Designing an antibody against a DUF302 protein

The target is a DUF302 domain-containing protein from Planotetraspora, possibly a single domain of a larger protein. The site lies mainly on two helical stretches that mix charged and nonpolar side chains.

Target sequence: MSDLEKRISAYGHAETVRRLEQEIGSRGATIYGRVDHAANAVSAGMRMPPTVVLIFGNPRGGTLIMQSAPAAAYDLPLRVLVREAGPEVLVEYRRPELLAAAFGLTAEAVAPLHVIDEIVLAATAPPSPEGRD

The binder is an antibody Fv with a heavy chain (HC) and a light chain (LC), each numbered sequentially.

Starting design: VH: DVQLQESGPSLVKPSQTLSLTCSVTGDSMKTTRWSWIRKFPGNRLEYMGYVNSKDRISYNPSLKSRISITRDTSKNQYYLDLNSVTTEDTATYYCANRINMYWGQGTLVTVSA VL: DIVLTQSPATLSVTPGNSVSLSCRASQSIGGLLHWYQQKSHESPRLLIKYVVVKESGIPSRFSGSGSGTDFTLSINSVETEDFGMYFCQQGRTLFKTFGGGTKLEIK

This is the structural model for those sequences.
């Protein structure tokens, strides 16, 4: 069973990554890193579909969690995966409640991490033409 | 600190267009979503829509094609136009930063003959 | 279409007593439930986000709980400054909807 929440993006891979970066930045969060697996594969003489991981977070929320459960630093800050899967672009991320279960944290302690749900919704949802849904 | 201030007429006649301006200080419109929300006399809140940093819009379906939200980054302002108003559009109108949830003071607009 | 139903519509309380305000969603919204307070002649302000996360400066007497479809805002030992309207709001959809509100008033 997959531990990842999955959403199909209304946009192409590069545009989905750009939209995610905009949503992260608009909330004052920091992008700490970007791993481009497809580019890494090319550097090794290999090929794979576009696959990017964005690594981001807010230090205040993350620090509180790690003060309570230091080992949680292994799974922080937040990560979001954007990959092509045939004709679709998928955005995948770990649900905050799974972080809580893995490190013995309460739902309250990980509640601020639900910002990732809103970021991914905003980045993947189709445009809303004037005058309709 | 972000500050938002609504301006526009307090009285609009039925069938006219309600037009409001939100003036924004202390922040850039480049990275946020700027919304309009209204509160009806019965205290019901309605999210009307937003415009974002790429001039993309998103409107509440209940307003159909009556609503237009635009912005002018050179003036740090964004605008609400609501066409063909009726007395049911009487409400206090707020501009708000959707992401940070900063709200303006609100402006009461009465729609009456 | 997610409808939020708040109850009661009006809650009369003597200062010092504790109250609970209910918000029910028509379908699961997970932990994406936020609470706002609006005092007379003021703009709404965010109290609690993601069910339980209090905003800076919110007194300890406020707390939130719940999950899925049923959510509660609790105020322990209500103070005179707490009277006003309380709204819940869901963050599950792009067109975020508000509940109908609960008016907290002096008994």
């Amino acid at each position: 069973m997959s531990d990842l929440e999955k959403r199909i993006s209304a946009y192409g891979h590069a545009e989905t990554v750009r939209r995610l970066e905009q949503e992260i930045g608009s909330r004052g969060a920091t992008i700490y890193g970007r791993v481009d697996h497809a580019a890494n594969a090319v550097s090794a003489g290999m090929r794979m579909p576009p696959t990017v991981v964005l690594i981001f977070g807010n230090p205040r929320g993350g620090t509180l969690i790690m003060q309570s459960a230091p080992a949680a630093a292994y799974d922080l800050p937040l990560r979001v995966l954007v990959r092509e899967a045939g004709p679709e672009v998928l955005v995948e991320y770990r649900r905050p409640e799974l972080l809580a279960a893995a490190f013995g944290l309460t739902a309250e302690a990980v509640a601020p991490l639900h910002v990732i749900d809103e970021i991914v919704l905003a980045a993947t949802a189709p445009p809303s033409p004037e005058g309709r849904d | 600190d972000v500050q938002l201030q609504e301006s526009g007429p307090s009285l609009v006649k039925p069938s006219q267009t309600l037009s409001l301006t939100c003036s924004v200080t202390g922040d850039s419109m480049k990275t946020t979503r700027w919304s309009w929300i209204r509160k009806f006399p019965g205290n019901r809140l309605e999210y009307m829509g937003y415009v974002n940093s790429k001039d993309r819009i998103s409107y509440n379906p209940s307003l159909k094609s009556r609503i237009s939200i635009t912005r002018d980054t050179s003036k740090n302002q964004y605008y609400l136009d609501l066409n063909s108003v009726t007395t049911e559009d009487t409400a206090t109108y707020y501009c708000a930063n959707r992401i940070n949830m900063y709200w303006g003071q609100g402006t009461l607009v009465t729609v009456s003959a | 279409d997610i409808v939020l139903t708040q109850s009661p519509a009006t809650l009369s309380v003597t200062p010092g007593n504790s109250v609970s305000l209910s918000c029910r969603a028509s379908q699961s919204i997970g932990g994406l439930l936020h609470w706002y307070q609006q005092k007379s002649h003021e703009s709404p302000r965010l109290l609690i986000k993601y069910v339980v996360v209090k905003e800076s400066g919110i007194p300890s007497r406020f707390s939130g709980s719940g999950s899925g479809t049923d959510f509660t805002l609790s105020i322990n030992s209500v103070e005179t400054e707490d009277f006003g309207m309380y709204f819940c709001q869901q963050g599950r959809t792009l067109f975020k909807t508000f509940g109908g509100g609960t008016k907290l008033e002096i008994k």

All structures and binding effects here are model predictions, and experiments might show something different. Each design is made from, and compared with, the best so far, called the reference.

What happens with LC V52A in CDR-L2 and LC F95Y in CDR-L3? Prediction: binding is greatly diminished. V52 rests against target E108, while F95 has no lasting contact. The variant cannot be placed reliably, so the smaller alanine and the added hydroxyl cannot be judged separately.

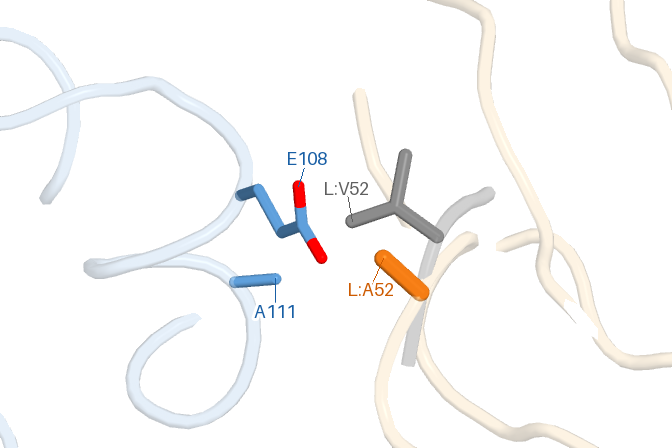
LC V52A near target E108 and A111, with the old side chain gray, the new one orange and target residues blue. Throughout, dashed lines are the polar contacts of just the one model drawn; the discussion ignores those that don't recur across predictions.

How does HC T32N in CDR-H1 fare alongside LC F95M? Prediction: the pair ranks lower. T32 only grazes target S26, and the new binding geometry is uncertain. Contacts explain little here, though F95 may help support its own loop.

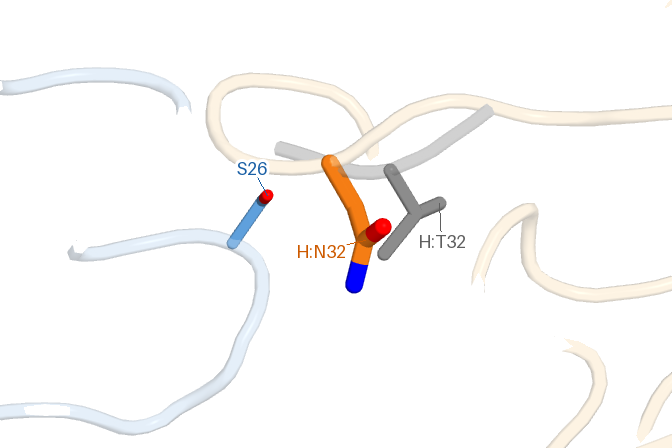
HC T32N beside target S26.

What does LC Y50P do in CDR-L2? Prediction: it is computed to be strongly unfavorable. The tyrosine lies against target A111, H114, V115 and E118 and hydrogen-bonds to E118. No dependable pose emerges with proline, which lacks both the broad aromatic face and the hydroxyl and may also distort the loop.

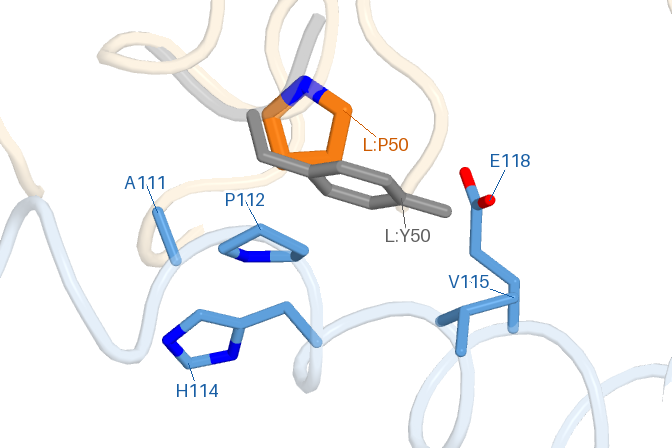
LC Y50P laid onto the reference pose, with target A111, H114, V115 and E118.

What follows from LC G91E and L94Y, both in CDR-L3? Prediction: affinity is far lower. G91 sits at the edge of target E118 and L121, and L94 meets target A125. The new arrangement is unresolved, but glutamate could repel E118, and tyrosine may fit poorly in leucine's place.

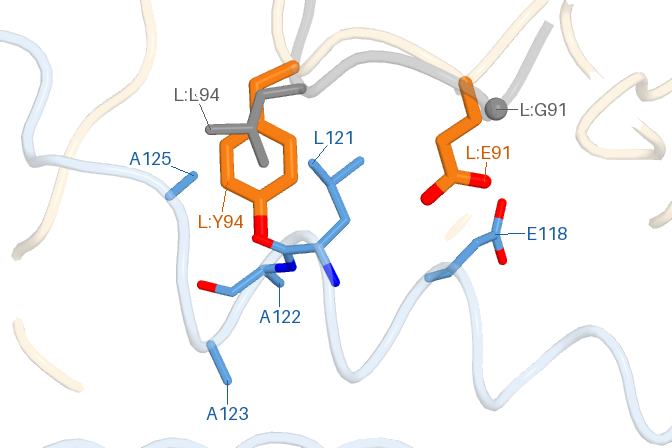
LC G91E and L94Y laid onto the reference pose, near target E118, L121 and A125.

How does LC Y50V combine with LC G91A? Prediction: the design comes out far behind, with no trustworthy placement. Valine is hydrophobic but cannot match tyrosine's reach or its hydrogen bond to target E118. That is a plausible cause, although the methyl added at position 91 may also matter.

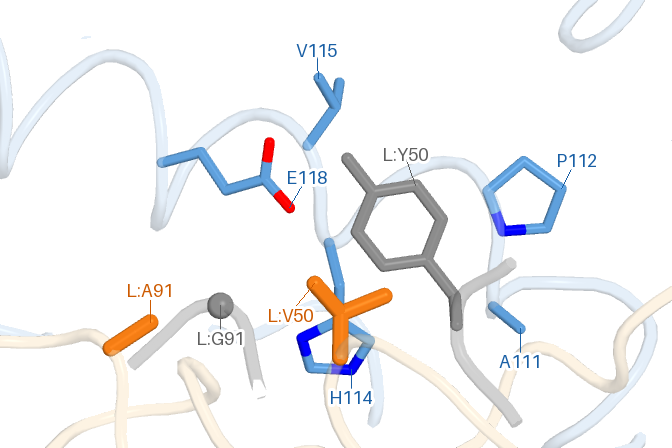
LC Y50V and G91A with target A111, H114, V115 and E118.

What is the effect of HC K54G in CDR-H2? Prediction: it boosts binding. Lysine forms a salt bridge with target E15 and leans on target Q22, whereas glycine only brushes Q22. Lost contacts do not explain a gain; perhaps glycine suits the loop's turn, and an exposed salt bridge is worth little. This design becomes the reference.

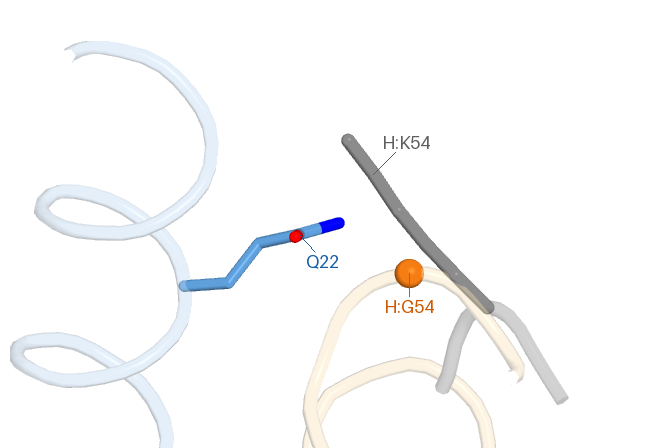
HC K54G near target Q22, with the old binder laid onto the new pose.

What about HC G54N together with HC I99A in CDR-H3? Prediction: the design ranks lower. Asparagine, like glycine, hardly reaches target Q22. Alanine gives up isoleucine's packing on target R27, and a new contact between HC I57 and target G131 does not appear to compensate. Either mutation could be responsible, and the reference stays.

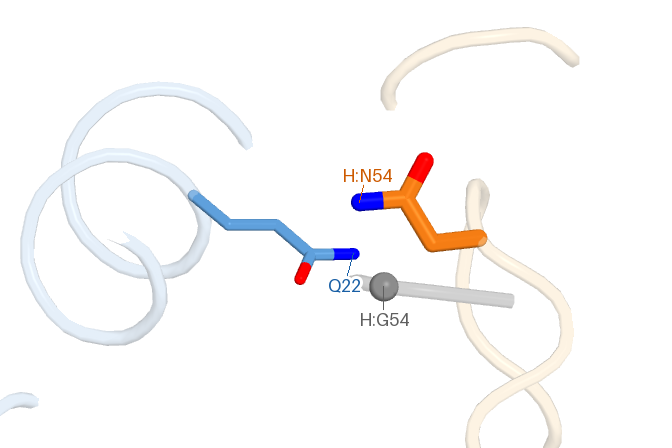
HC G54N beside target Q22.

Where do HC R56K in CDR-H2 and LC L32V in CDR-L1 lead? Prediction: they sharply diminish binding, leaving the pose in doubt. R56 is near target R19, and lysine keeps that like-charge pairing. L32 lies against target D117 and E118, which the shorter valine may struggle to reach.

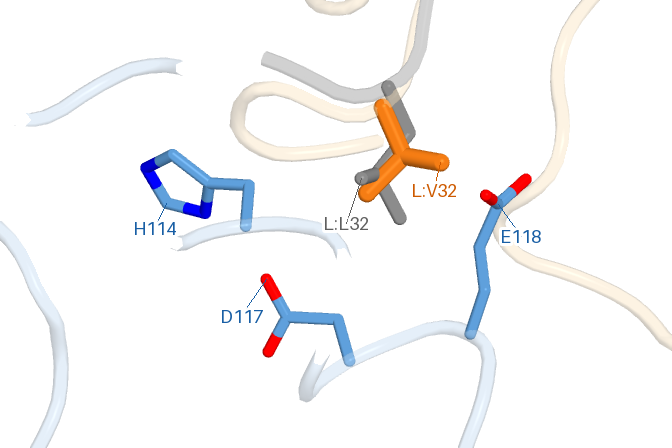
LC L32V with target H114, D117 and E118.

What comes of LC V53A in CDR-L2 with LC G91R? Prediction: affinity is higher. Alanine keeps valine's contact with target P112 but lets go of A111. Arginine, where glycine barely reached, packs against target E118 and forms a salt bridge with it, while LC L32 and H34 lose their contacts with E118. Elsewhere, HC R33 gains a backbone hydrogen bond with target S26, and HC R98 settles against target R27 despite their like charges. The new salt bridge is an appealing explanation, though not an isolated one. Both mutations enter the reference.

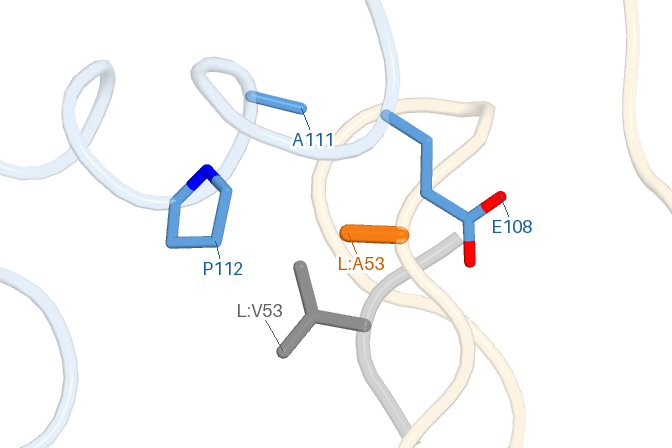
LC V53A near target E108, A111 and P112.

What happens when CDR-H2 takes HC R56G and I57A? Prediction: the ranking is about the same. R56 stops pressing on target R19, and I57 loses its light touch on target R132 and D133. The pose shifts, dropping the backbone bond to S26, HC R98's packing on R27 and a bond from LC Y50 to the backbone of target V115. Relief of repulsion may offset these losses. The reference is kept.

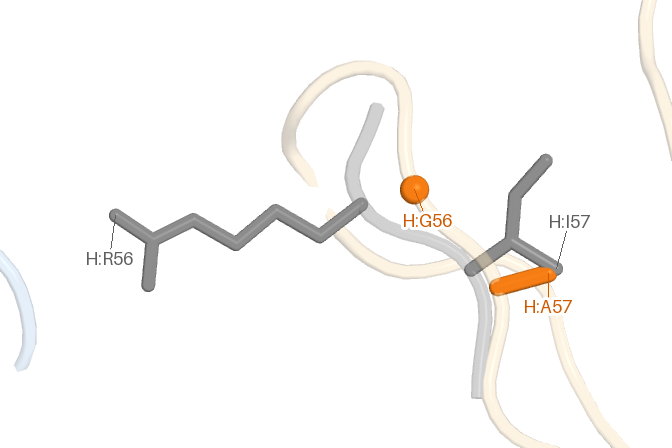
HC R56G and I57A, with the old binder laid onto the new pose and no target residue close enough to draw.

How does HC R56W perform with LC T93I in CDR-L3? Prediction: the pair is computed to be very unfavorable. Tryptophan removes the like charge and spreads across target R19, E23 and D133, while isoleucine skims target L121 as threonine did. However, HC R98 and I99 no longer pack on target R27, and the backbone bond to S26 disappears. The bulky ring may gain local contact at its neighbors' expense.

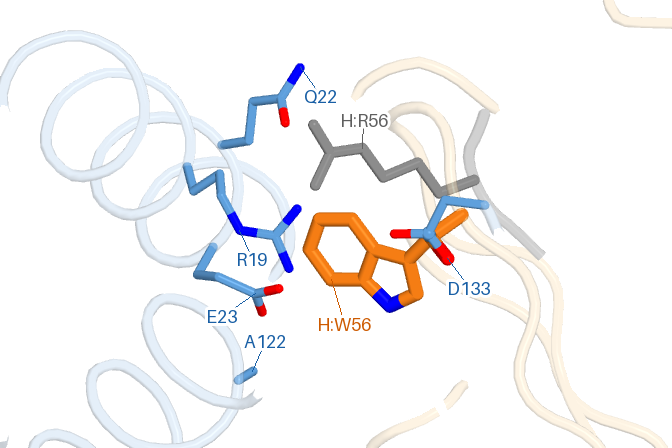
HC R56W among target R19, E23 and D133, with the old binder laid onto the new pose.

What does HC T31S do in CDR-H1? Prediction: binding is essentially unchanged. Both side chains just graze target G25 and S26, suggesting that threonine's methyl matters little. The backbone bonds to target S26 and V115 and HC R98's packing on R27 vanish without evident cost. The reference retains threonine.

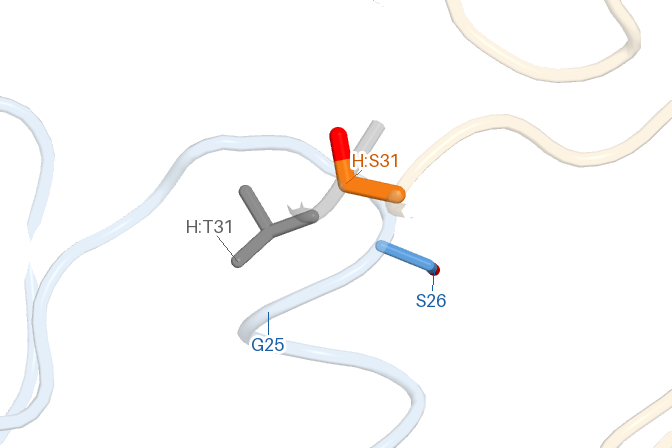
HC T31S beside target G25 and S26.

What results from HC N52Y in CDR-H2 plus LC Y50I? Prediction: the design falls far behind and has no reliable pose. N52 lightly touches target E23 and S26, where a ring might crowd the interface. Isoleucine cannot supply Y50's hydrogen bonds to target E118 and the V115 backbone, and probably covers less of the helix.

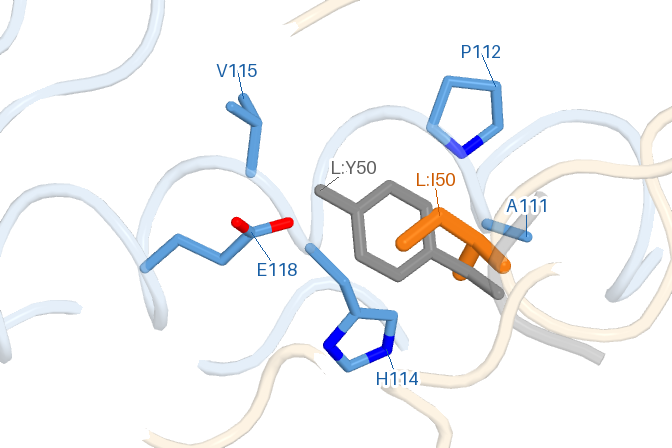
LC Y50I laid onto the reference pose, with target A111, P112, H114, V115 and E118.

How do HC I99L and LC Y50D fare? Prediction: affinity is much lower, and the complex is poorly defined. Leucine reshapes the side chain that rests on target R27. Aspartate seems the more disruptive change, since it removes the ring and puts negative charge near target E118.

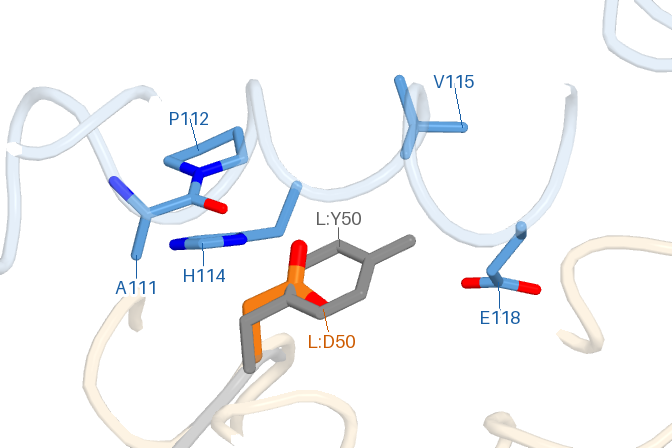
LC Y50D laid onto the reference pose, with target A111, P112, H114, V115 and E118.

What is the result of HC R98Y in CDR-H3 with LC L94Y? Prediction: the combination diminishes binding. R98 has a salt bridge with target E23 and packs on R27; tyrosine holds neither. L94 nestles against target L121, A122 and A125, but its replacement only brushes target D133. HC T32 gains a hydrogen bond to the S26 backbone as HC R33 loses its own, and LC Y50's bond to V115 also goes. Both rings seem to give up useful contacts.

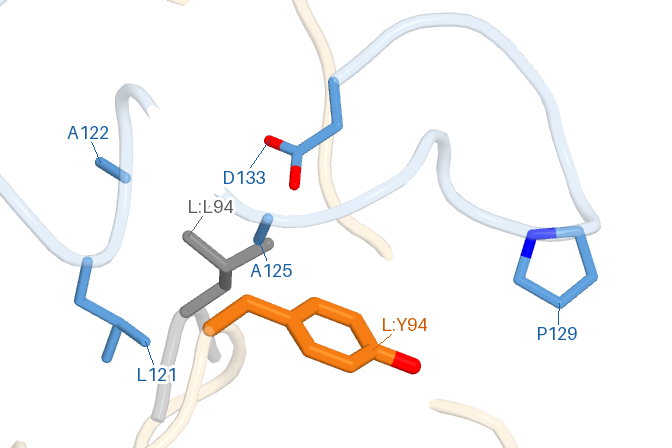
LC L94Y near target L121, A122, A125 and D133.

What follows from LC G31A in CDR-L1 and LC K96Y in CDR-L3? Prediction: the design comes out ahead. Alanine packs on target H114, where glycine had no steady contact. K96, initially paired with target E118, lies near the like-charged target R27 in the reference; tyrosine removes that charge and lightly touches E118. The pose shifts, and HC R98 moves away from R27 and loses its E23 salt bridge, while the backbone bond to S26 goes too. Added packing and reduced repulsion may both help. Both mutations are carried forward.

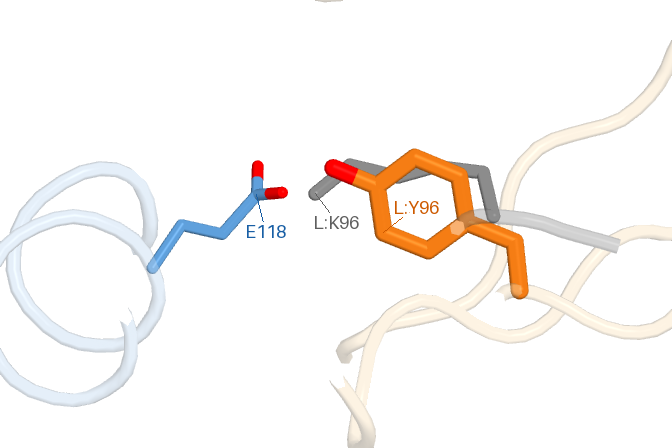
LC K96Y beside target E118.

The best design carries HC K54G and LC G31A, V53A, G91R and K96Y. It ranks far higher than the start, with a confidently predicted interface.

Final design: VH: DVQLQESGPSLVKPSQTLSLTCSVTGDSMKTTRWSWIRKFPGNRLEYMGYVNSGDRISYNPSLKSRISITRDTSKNQYYLDLNSVTTEDTATYYCANRINMYWGQGTLVTVSA VL: DIVLTQSPATLSVTPGNSVSLSCRASQSIGALLHWYQQKSHESPRLLIKYVVAKESGIPSRFSGSGSGTDFTLSINSVETEDFGMYFCQQRRTLFYTFGGGTKLEIK

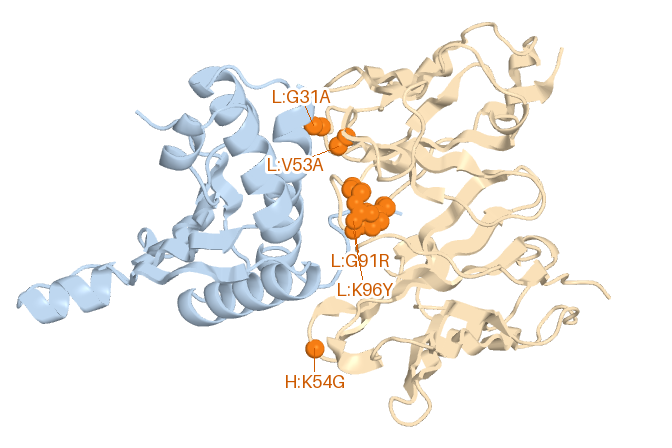
The final complex, with the target pale blue, the binder pale orange and side chains that differ from the start as orange spheres.

What does this target want from a binder? Above all, the predictions favor tyrosine at LC 50, covering the helix from target A111 to E118 and hydrogen-bonding to E118. Every design that replaces it falls far behind, although only proline is tested alone. Around it, they favor arginine at LC 91 to pair with E118, small alanines at LC 31 and 53 against target H114 and P112, and neutral tyrosine at LC 96, all gains made in pairs. LC L32, V52 and L94 supply aliphatic packing on target D117, E108 and the L121–A122 patch respectively, and LC K54 forms a salt bridge with E108.

On the other helix, the modelled interface keeps HC R33 paired with target E23 and HC I99 against target R27. Glycine is favored over lysine at HC 54. The predictions argue against acidic side chains near target E118, shortening the packing residues at LC 32, LC 52 and HC 99, and bulky rings at HC 56, HC 98 or LC 94, though each of these warnings comes from paired mutations.